# Mutating an antibody against a putative quinol monooxygenase

Our target was a putative quinol monooxygenase from Ectobacillus.

Target sequence: MIIIHATLTIDATKEALFLQEITPLLEASRAEEGNISYTLTKNAQKENEFIMVEVWKDLRAVSAHNTSTHFTAFSENARDFVIAPIELKMYEASTLK

Starting antibody Fv: VH: QVQLKESGPGLVAPSQSLSITCTVSGFSLTSYHVNWVRQPPGKGLEWLGMIRADGSTIYNSALKSRLSISKDNSKSQVFLKMNSLHTDDTARYYCARLGVADGDYWGQGTTLTVSS VL: DIQMTQSPASLSASVGETVTITCRASGNLFSKTAWYQQKQGKSPQLLVYYDRILADGVPSRFSGSGSGTQYSLKINSLQPEDFGSYYCQHTYAGKSTFGGGTKLEIK

The two are predicted to dock like this:
Amino acid sequence: MIIIHATLTIDATKEALFLQEITPLLEASRAEEGNISYTLTKNAQKENEFIMVEVWKDLRAVSAHNTSTHFTAFSENARDFVIAPIELKMYEASTLK
Amino acid sequence: QVQLKESGPGLVAPSQSLSITCTVSGFSLTSYHVNWVRQPPGKGLEWLGMIRADGSTIYNSALKSRLSISKDNSKSQVFLKMNSLHTDDTARYYCARLGVADGDYWGQGTTLTVSS
Amino acid sequence: DIQMTQSPASLSASVGETVTITCRASGNLFSKTAWYQQKQGKSPQLLVYYDRILADGVPSRFSGSGSGTQYSLKINSLQPEDFGSYYCQHTYAGKSTFGGGTKLEIK
Repeated sequence: MIIIHATLTIDATKEALFLQEITPLLEASRAEEGNISYTLTKNAQKENEFIMVEVWKDLRAVSAHNTSTHFTAFSENARDFVIAPIELKMYEASTLK
Repeated sequence: QVQLKESGPGLVAPSQSLSITCTVSGFSLTSYHVNWVRQPPGKGLEWLGMIRADGSTIYNSALKSRLSISKDNSKSQVFLKMNSLHTDDTARYYCARLGVADGDYWGQGTTLTVSS
Repeated sequence: DIQMTQSPASLSASVGETVTITCRASGNLFSKTAWYQQKQGKSPQLLVYYDRILADGVPSRFSGSGSGTQYSLKINSLQPEDFGSYYCQHTYAGKSTFGGGTKLEIK
């Protein structure tokens, strides 16, 4: 099981547009066979910071996501909203509870 | 076993078209993407494009106007077509399953020479 | 498309030395870097993916590092079987780009 935290720092003036543009990504990603969960969160302690919390069955599922039409389409347009490089952390994990 | 094998014409005249077939085994084209990469003699690797499991394509922007990638899932074949060839297109052409988590699988490549 | 600048173009080193090969990408928003080894007359082989994860069967003397636009492949304690060519690969928005390559020769 693979857990991903992708931290996005969003242009404050474009948050509404960002939330609109990311909705298709959320929906398509949750429909992928290897996806366990795909959740956009907002950092309550930090303005304009969002964290995508992703859970995938394995690295093969992550690879399929990264090369998918929905992810690559969002990635191509992300320069319009994101103002810093995306911080990505990946973990191999198993569920305890 | 995952295998990919390229077959092509070997020698083609300038201004003509190239068609190379990649025959795959050990995996379904409906489950994996396939990439095309070329390597001119004594030079580096150049990515040409990819056909996704769903049939959608993405191309190297510099070559997009001359390139077409298609596949036949039932025959386990991927096709590379390139138009308006010139001598700079002389290279070894590979098809590859560039799987990061599943490992990489490359064909042995097929040599194309573009010459009069 | 993303441009990849790989250096050095060629490198000569002795067995047991540590070498570093670098790549710089022209864009960095969703950058993912891989490293390939190619022996003469053979197809490329994956060494590193997602910047720093070793492919199965790759010795631990290989390591990838970097972030943003700057990435490196380090080979500790160089062995005779490590000679050949090395390529970085960067993926952005579904498109891949290879670096120009580094020819590693063992003295």

Every structure and binding effect here was computed, and only experiments could confirm them.

## Around target Leu59 and Phe71

Introduced into the starting antibody, leucine in place of heavy Ala101 (numbering sequentially along each chain) produced a predicted loss in binding. This CDR-H3 alanine had rested against target Leu59 and Arg60, and the mutant could not be placed reliably on the target. Perhaps that stretch of helix left room for a methyl group and little more. The starting design remained our parent sequence, the best so far and the base for the next mutant.

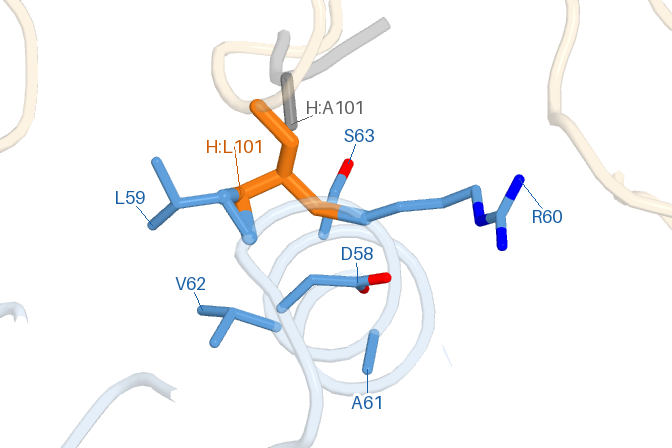
Leucine in place of heavy Ala101 near target Leu59 and Arg60, with the old side chain gray, the new one orange and target residues blue. These views use one predicted model apiece and draw its polar contacts as dashes; a bond that most other predictions lack is treated as absent in the text.

According to the prediction, the mutant with aspartate in place of light Phe30 bound worse than the parent sequence. In CDR-L1, the phenylalanine had nestled among target Phe71, Phe74, Ser75 and Ile86. No dependable binding mode emerged with aspartate, plausibly because a charge is costly to bury among such greasy neighbours.

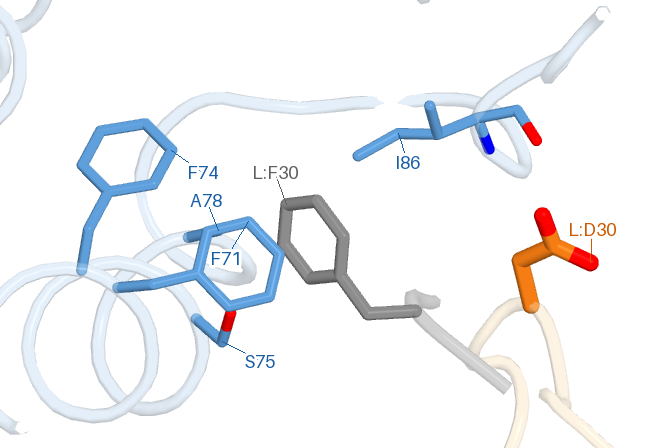
Aspartate in place of light Phe30, laid onto the earlier design's pose beside target Phe71, Phe74 and Ile86.

Grafting histidine in place of light Tyr49 onto the parent sequence loosened its modelled grip. This framework tyrosine had leaned on target Leu59. A smaller, more polar ring may have covered the leucine less well, though the mutant's position was too uncertain to tell.

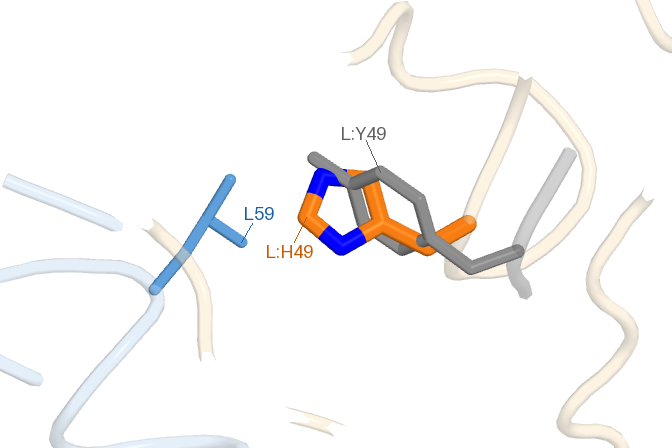
Histidine in place of light Tyr49, beside target Leu59.

For glutamate in place of heavy Ala101 together with tyrosine in place of light Phe30, the model expected binding to fall. You might have pictured glutamate pairing with target Arg60, which the alanine had touched, but no convincing complex formed. Glutamate could have been too long, or the tyrosine hydroxyl unwelcome near target Phe71 and Phe74. We could not separate the two.

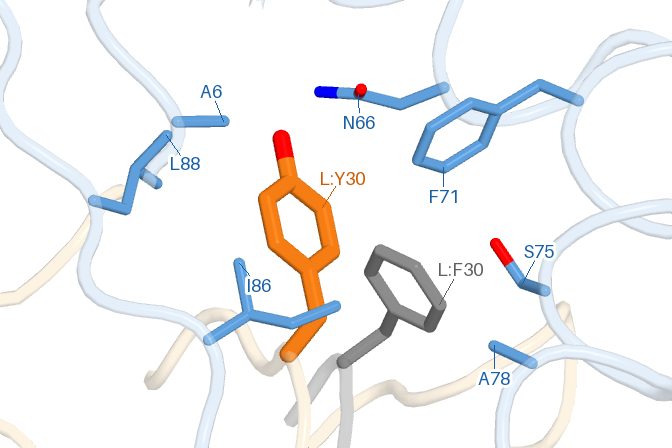
Tyrosine in place of light Phe30, among target Ala6, Phe71, Ile86 and Leu88.

## Target Asn66 and the surrounding loops

One would have expected the mutant with phenylalanine in place of light Lys32 to bind more tightly than the parent sequence, going by the calculation. The CDR-L1 lysine had only grazed target Asn66, whereas the ring packed against both Asn66 and Leu88. Nearby, light Phe30 reached target Leu8, while heavy Asp102 lost its packing on target Arg60 but kept the salt bridge. A rigid, nonpolar ring probably suited this patch better than a flexible, charged chain. We carried the mutation forward.

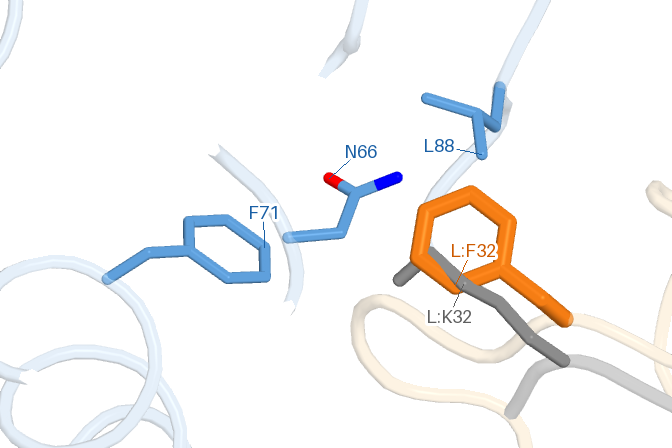
Phenylalanine in place of light Lys32, with target Asn66, Phe71 and Leu88.

Once the antibody acquired phenylalanine in place of heavy Ser56, the complex was predicted to be less stable. The CDR-H2 serine had just brushed target Thr69, and with the ring there, no clear arrangement emerged. So an aromatic side chain was no general remedy for a marginal contact.

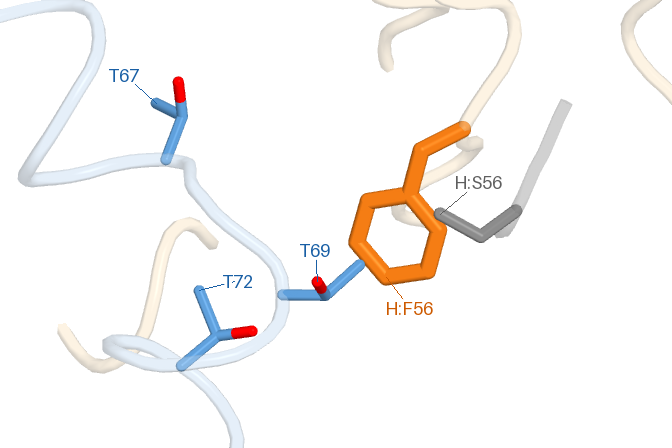
Phenylalanine in place of heavy Ser56, near target Thr67, Thr69 and Thr72.

Introduced into the parent sequence, methionine in place of light Leu29 and glutamate in place of light Gly94 produced a large loss in computed binding. The leucine had lain against target Arg79, Val82 and Ile86, and the CDR-L3 glycine had skimmed target Thr72. Glycine permits backbone shapes that other residues resist, so replacing it may have strained the loop. With paired mutations and no trustworthy structure, that remained a guess.

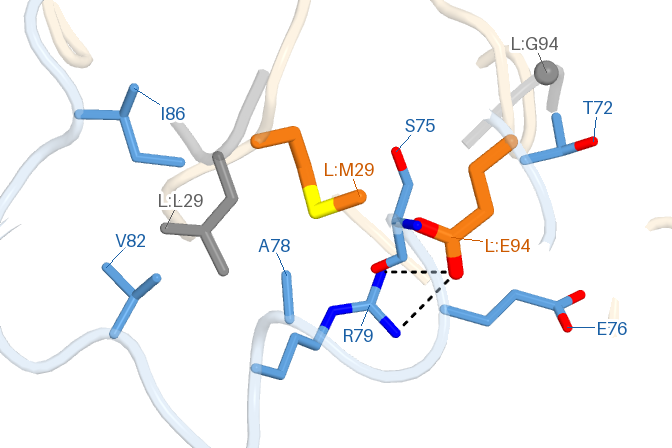
Methionine in place of light Leu29 and glutamate in place of light Gly94, with target Thr72, Arg79, Val82 and Ile86.

According to the prediction, the mutant with histidine in place of light Ser31 and isoleucine in place of light Tyr50 bound far worse than the parent sequence. The serine had made no lasting contact. The CDR-L2 tyrosine, though, had covered target Leu59, Val62 and Met90 while hydrogen bonding to target Asn66 and the backbone of Ser63. Isoleucine offers neither a broad ring nor a hydroxyl, which made it the likelier culprit, although the mutant gave no firm pose to check.

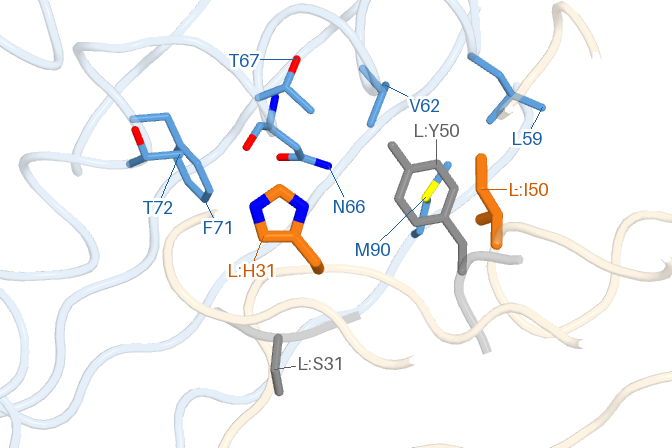
Isoleucine in place of light Tyr50 and histidine in place of light Ser31, with target Leu59, Val62, Asn66 and Met90.

Grafting on glycine in place of heavy Asp102 and isoleucine in place of light Phe32 loosened the parent sequence's predicted grip. Glycine gave up the salt bridge to target Arg60, and isoleucine kept target Asn66 but no longer reached Leu88. Light Tyr50 gained a hydrogen bond to target Ser63, yet packing disappeared between heavy Arg52 and target Thr69, light Leu29 and target Val82, and light Phe30 and target Leu8. Either mutation could have contributed.

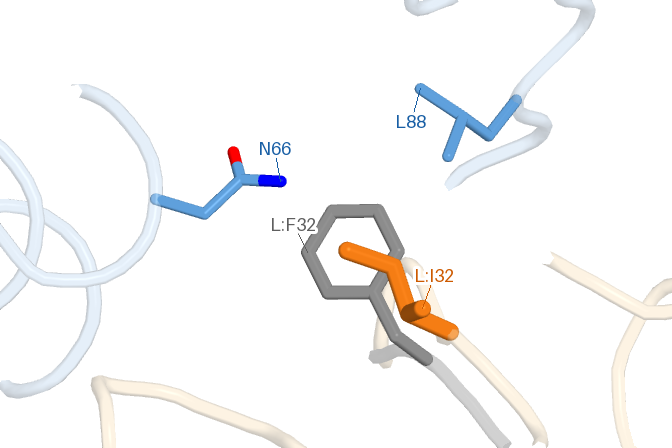
Isoleucine in place of light Phe32, beside target Asn66 and Leu88.

## Along the target's charged and polar helix faces

For tryptophan in place of light Leu29, the model expected binding to hold about level. The larger ring still met target Arg79 and Val82, but not Ile86. Extra bulk apparently bought nothing here, and leucine stayed.

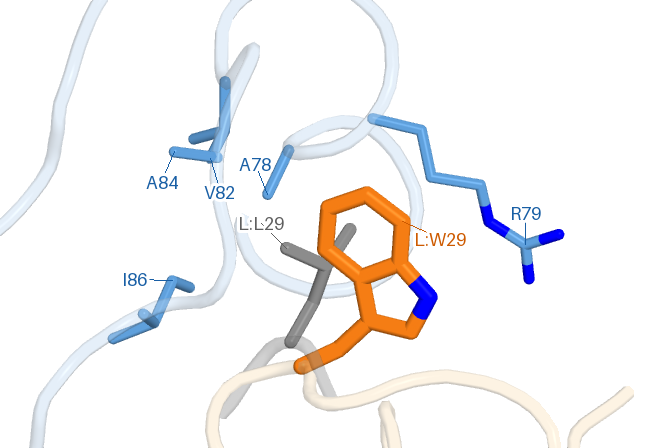
Tryptophan in place of light Leu29, near target Arg79, Val82 and Ile86.

With aspartate in place of heavy Ser56 and arginine in place of light Lys95, the calculation led one to expect far weaker binding than the parent sequence's. The serine had hardly met target Thr69, while the CDR-L3 lysine had formed a salt bridge with target Glu76. Arginine preserved that positive charge, yet the mutant found no settled position, and the cause stayed unresolved.

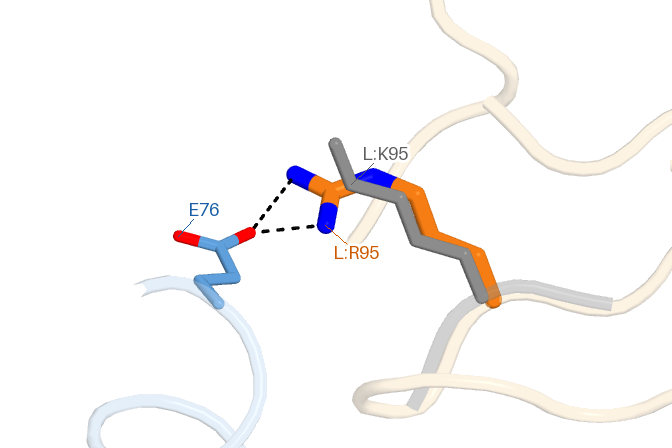
Arginine in place of light Lys95, beside target Glu76.

Once the antibody acquired phenylalanine in place of heavy Met50, the modelled complex was more stable. Both side chains made only glancing contact with target Thr67, so the contacts did not explain the gain. The ring may have steadied CDR-H2 from within the antibody. It joined light Phe32 in the parent sequence.

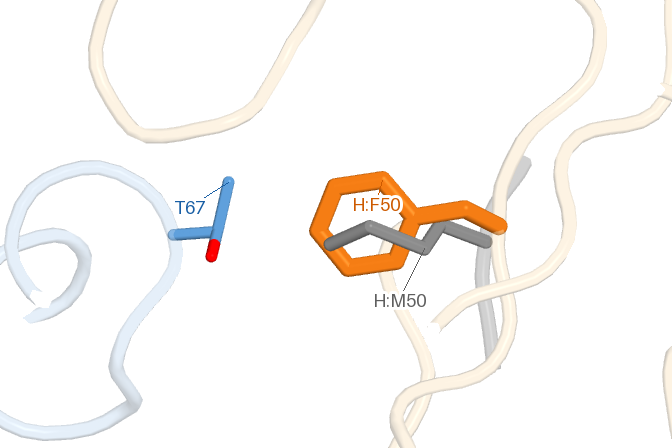
Phenylalanine in place of heavy Met50, near target Thr67.

Introduced into that parent sequence, histidine in place of heavy Ser56 and glutamate in place of heavy Asp102 produced a steep predicted loss in binding. Glutamate retained the packing and salt bridge with target Arg60, while histidine lost serine's faint touch on target Thr69. Further away, heavy Arg52 lost its hydrogen bond to target Thr72, and light Phe30 came off target Ser75 and Ala78. One or both longer side chains may have shifted how the antibody sat.

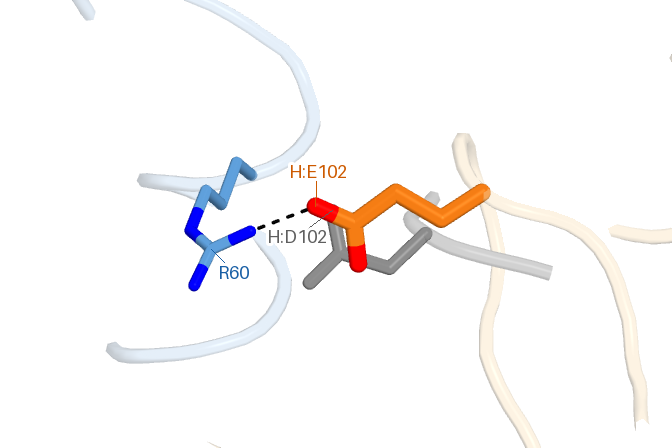
Glutamate in place of heavy Asp102, beside target Arg60.

## Where the light chain met helices and strands

According to the prediction, the mutant with tryptophan in place of light Phe30 and histidine in place of light Tyr92 bound better than the parent sequence. Consider where the tryptophan went. On the target, it kept Leu8, Phe71, Phe74 and Ile86, left Ser75 and Ala78, and reached Leu25 and the strand residues Ala6, Met52 and Leu88. That suggested a deep hydrophobic pocket, which the indole filled better than phenylalanine and which would have suited aspartate poorly.

In CDR-L3, histidine did as tyrosine had, packing against target Ser75 and hydrogen bonding to its backbone. Light Phe32 picked up target Phe71 and light Lys95 regained its bridge to target Glu76, while light Leu29 let go of target Ile86. Neither mutation was tested alone, so they shared the credit, and both went forward.

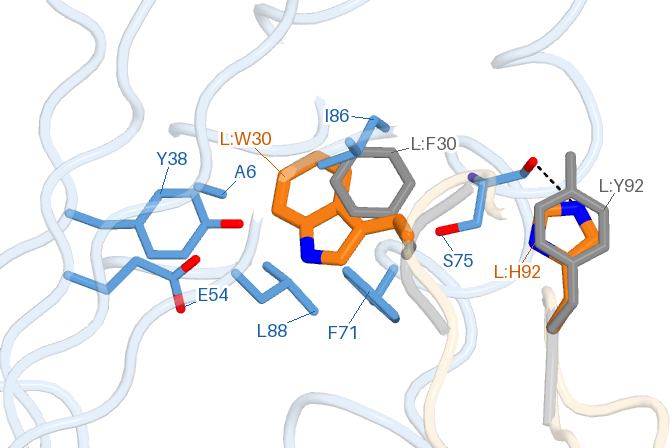
Tryptophan in place of light Phe30 and histidine in place of light Tyr92, with target Ala6, Phe71, Ser75, Ile86 and Leu88.

Grafting proline in place of light Ala93 onto the new parent sequence loosened its computed grip. Alanine had touched target Ser75 and Glu76, whereas proline lay against target Phe71, Thr72 and Ser75. Light Leu29 recovered target Ile86, but light Phe32 lost target Asn66, and light Trp30 traded target Ala6 and Met52 for Ser75 and Ala78. The tryptophan seemed to have been drawn partway out of its pocket.

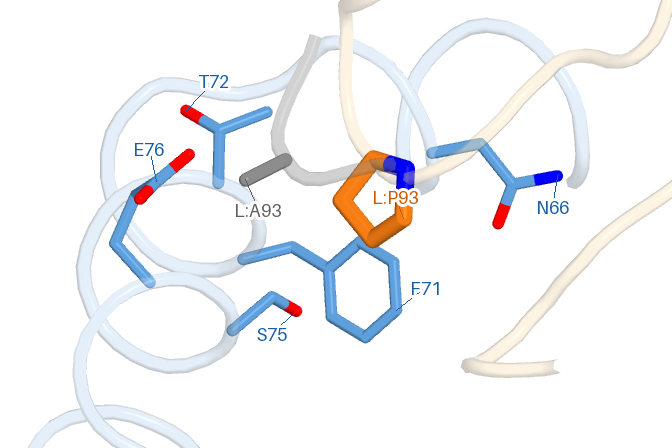
Proline in place of light Ala93, near target Phe71, Thr72, Ser75 and Glu76.

For isoleucine in place of light Leu29 and alanine in place of light Gly94, the model expected binding to fall sharply. Alanine made fuller contact with target Thr72, but isoleucine left target Arg79 and scarcely reached Ile86. Light Asn28 lost its backbone-to-backbone hydrogen bond with target Ile86, light Trp30 lost target Leu8, and heavy Ile58 lost target Thr72. These modest chemical changes may have displaced the loops, though we could not say which mattered more.

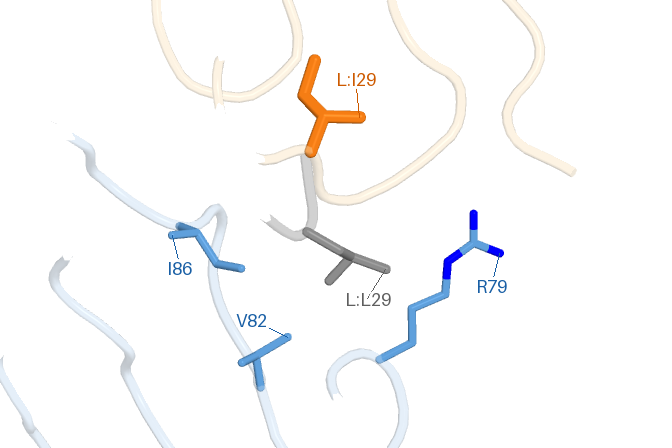
Isoleucine in place of light Leu29, near target Arg79, Val82 and Ile86.

From the calculation, one would have expected the mutant with tryptophan in place of light Tyr49 to bind far more weakly than the parent sequence. By then the tyrosine only grazed target Leu59, and tryptophan actually packed against it, so the contacts did not account for the loss. Since histidine had also fared worse, this framework site may have needed tyrosine's particular shape.

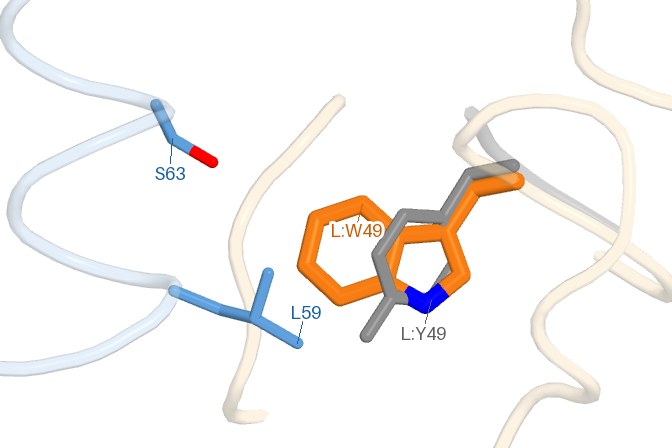
Tryptophan in place of light Tyr49, beside target Leu59 and Ser63.

## The whole interface

The best design carried phenylalanine in place of heavy Met50, tryptophan in place of light Phe30, phenylalanine in place of light Lys32 and histidine in place of light Tyr92. It was predicted to bind far better than the start, with a confidently modelled interface.

Final sequence: VH: QVQLKESGPGLVAPSQSLSITCTVSGFSLTSYHVNWVRQPPGKGLEWLGFIRADGSTIYNSALKSRLSISKDNSKSQVFLKMNSLHTDDTARYYCARLGVADGDYWGQGTTLTVSS VL: DIQMTQSPASLSASVGETVTITCRASGNLWSFTAWYQQKQGKSPQLLVYYDRILADGVPSRFSGSGSGTQYSLKINSLQPEDFGSYYCQHTHAGKSTFGGGTKLEIK

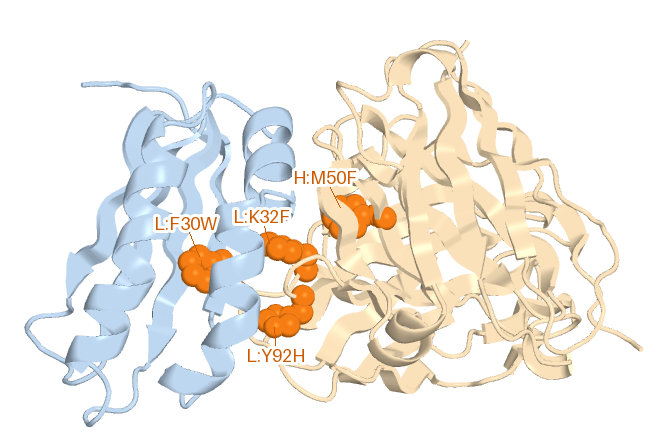
The whole final complex, with the target pale blue, the antibody pale orange and side chains that differ from the start as orange spheres.

So what did this target want? The predictions favored a cluster of light chain aromatics: tryptophan at 30 in the hydrophobic pocket, phenylalanine at 32 against target Asn66, Phe71 and Leu88, and tyrosine at 50 across target Leu59, Val62 and Met90, hydrogen bonded to Asn66.

Around these, the favored design kept polar partners. Heavy His33 and Arg52 hydrogen bonded to the target's Thr67 and Thr72 patch, while light Asn28 and His92 held the target backbone at Ile86 and Ser75. Heavy Asp102 and light Lys95 answered the charges of target Arg60 and Glu76.

The predictions also favored phenylalanine at heavy 50, tyrosine at light 49, and small side chains at heavy 56, heavy 101 and light 93. Glycine at light 94 looked worth keeping too, though that rested only on paired mutations. They argued against putting a negative charge in the pocket, and against adding bulk merely to enlarge a contact.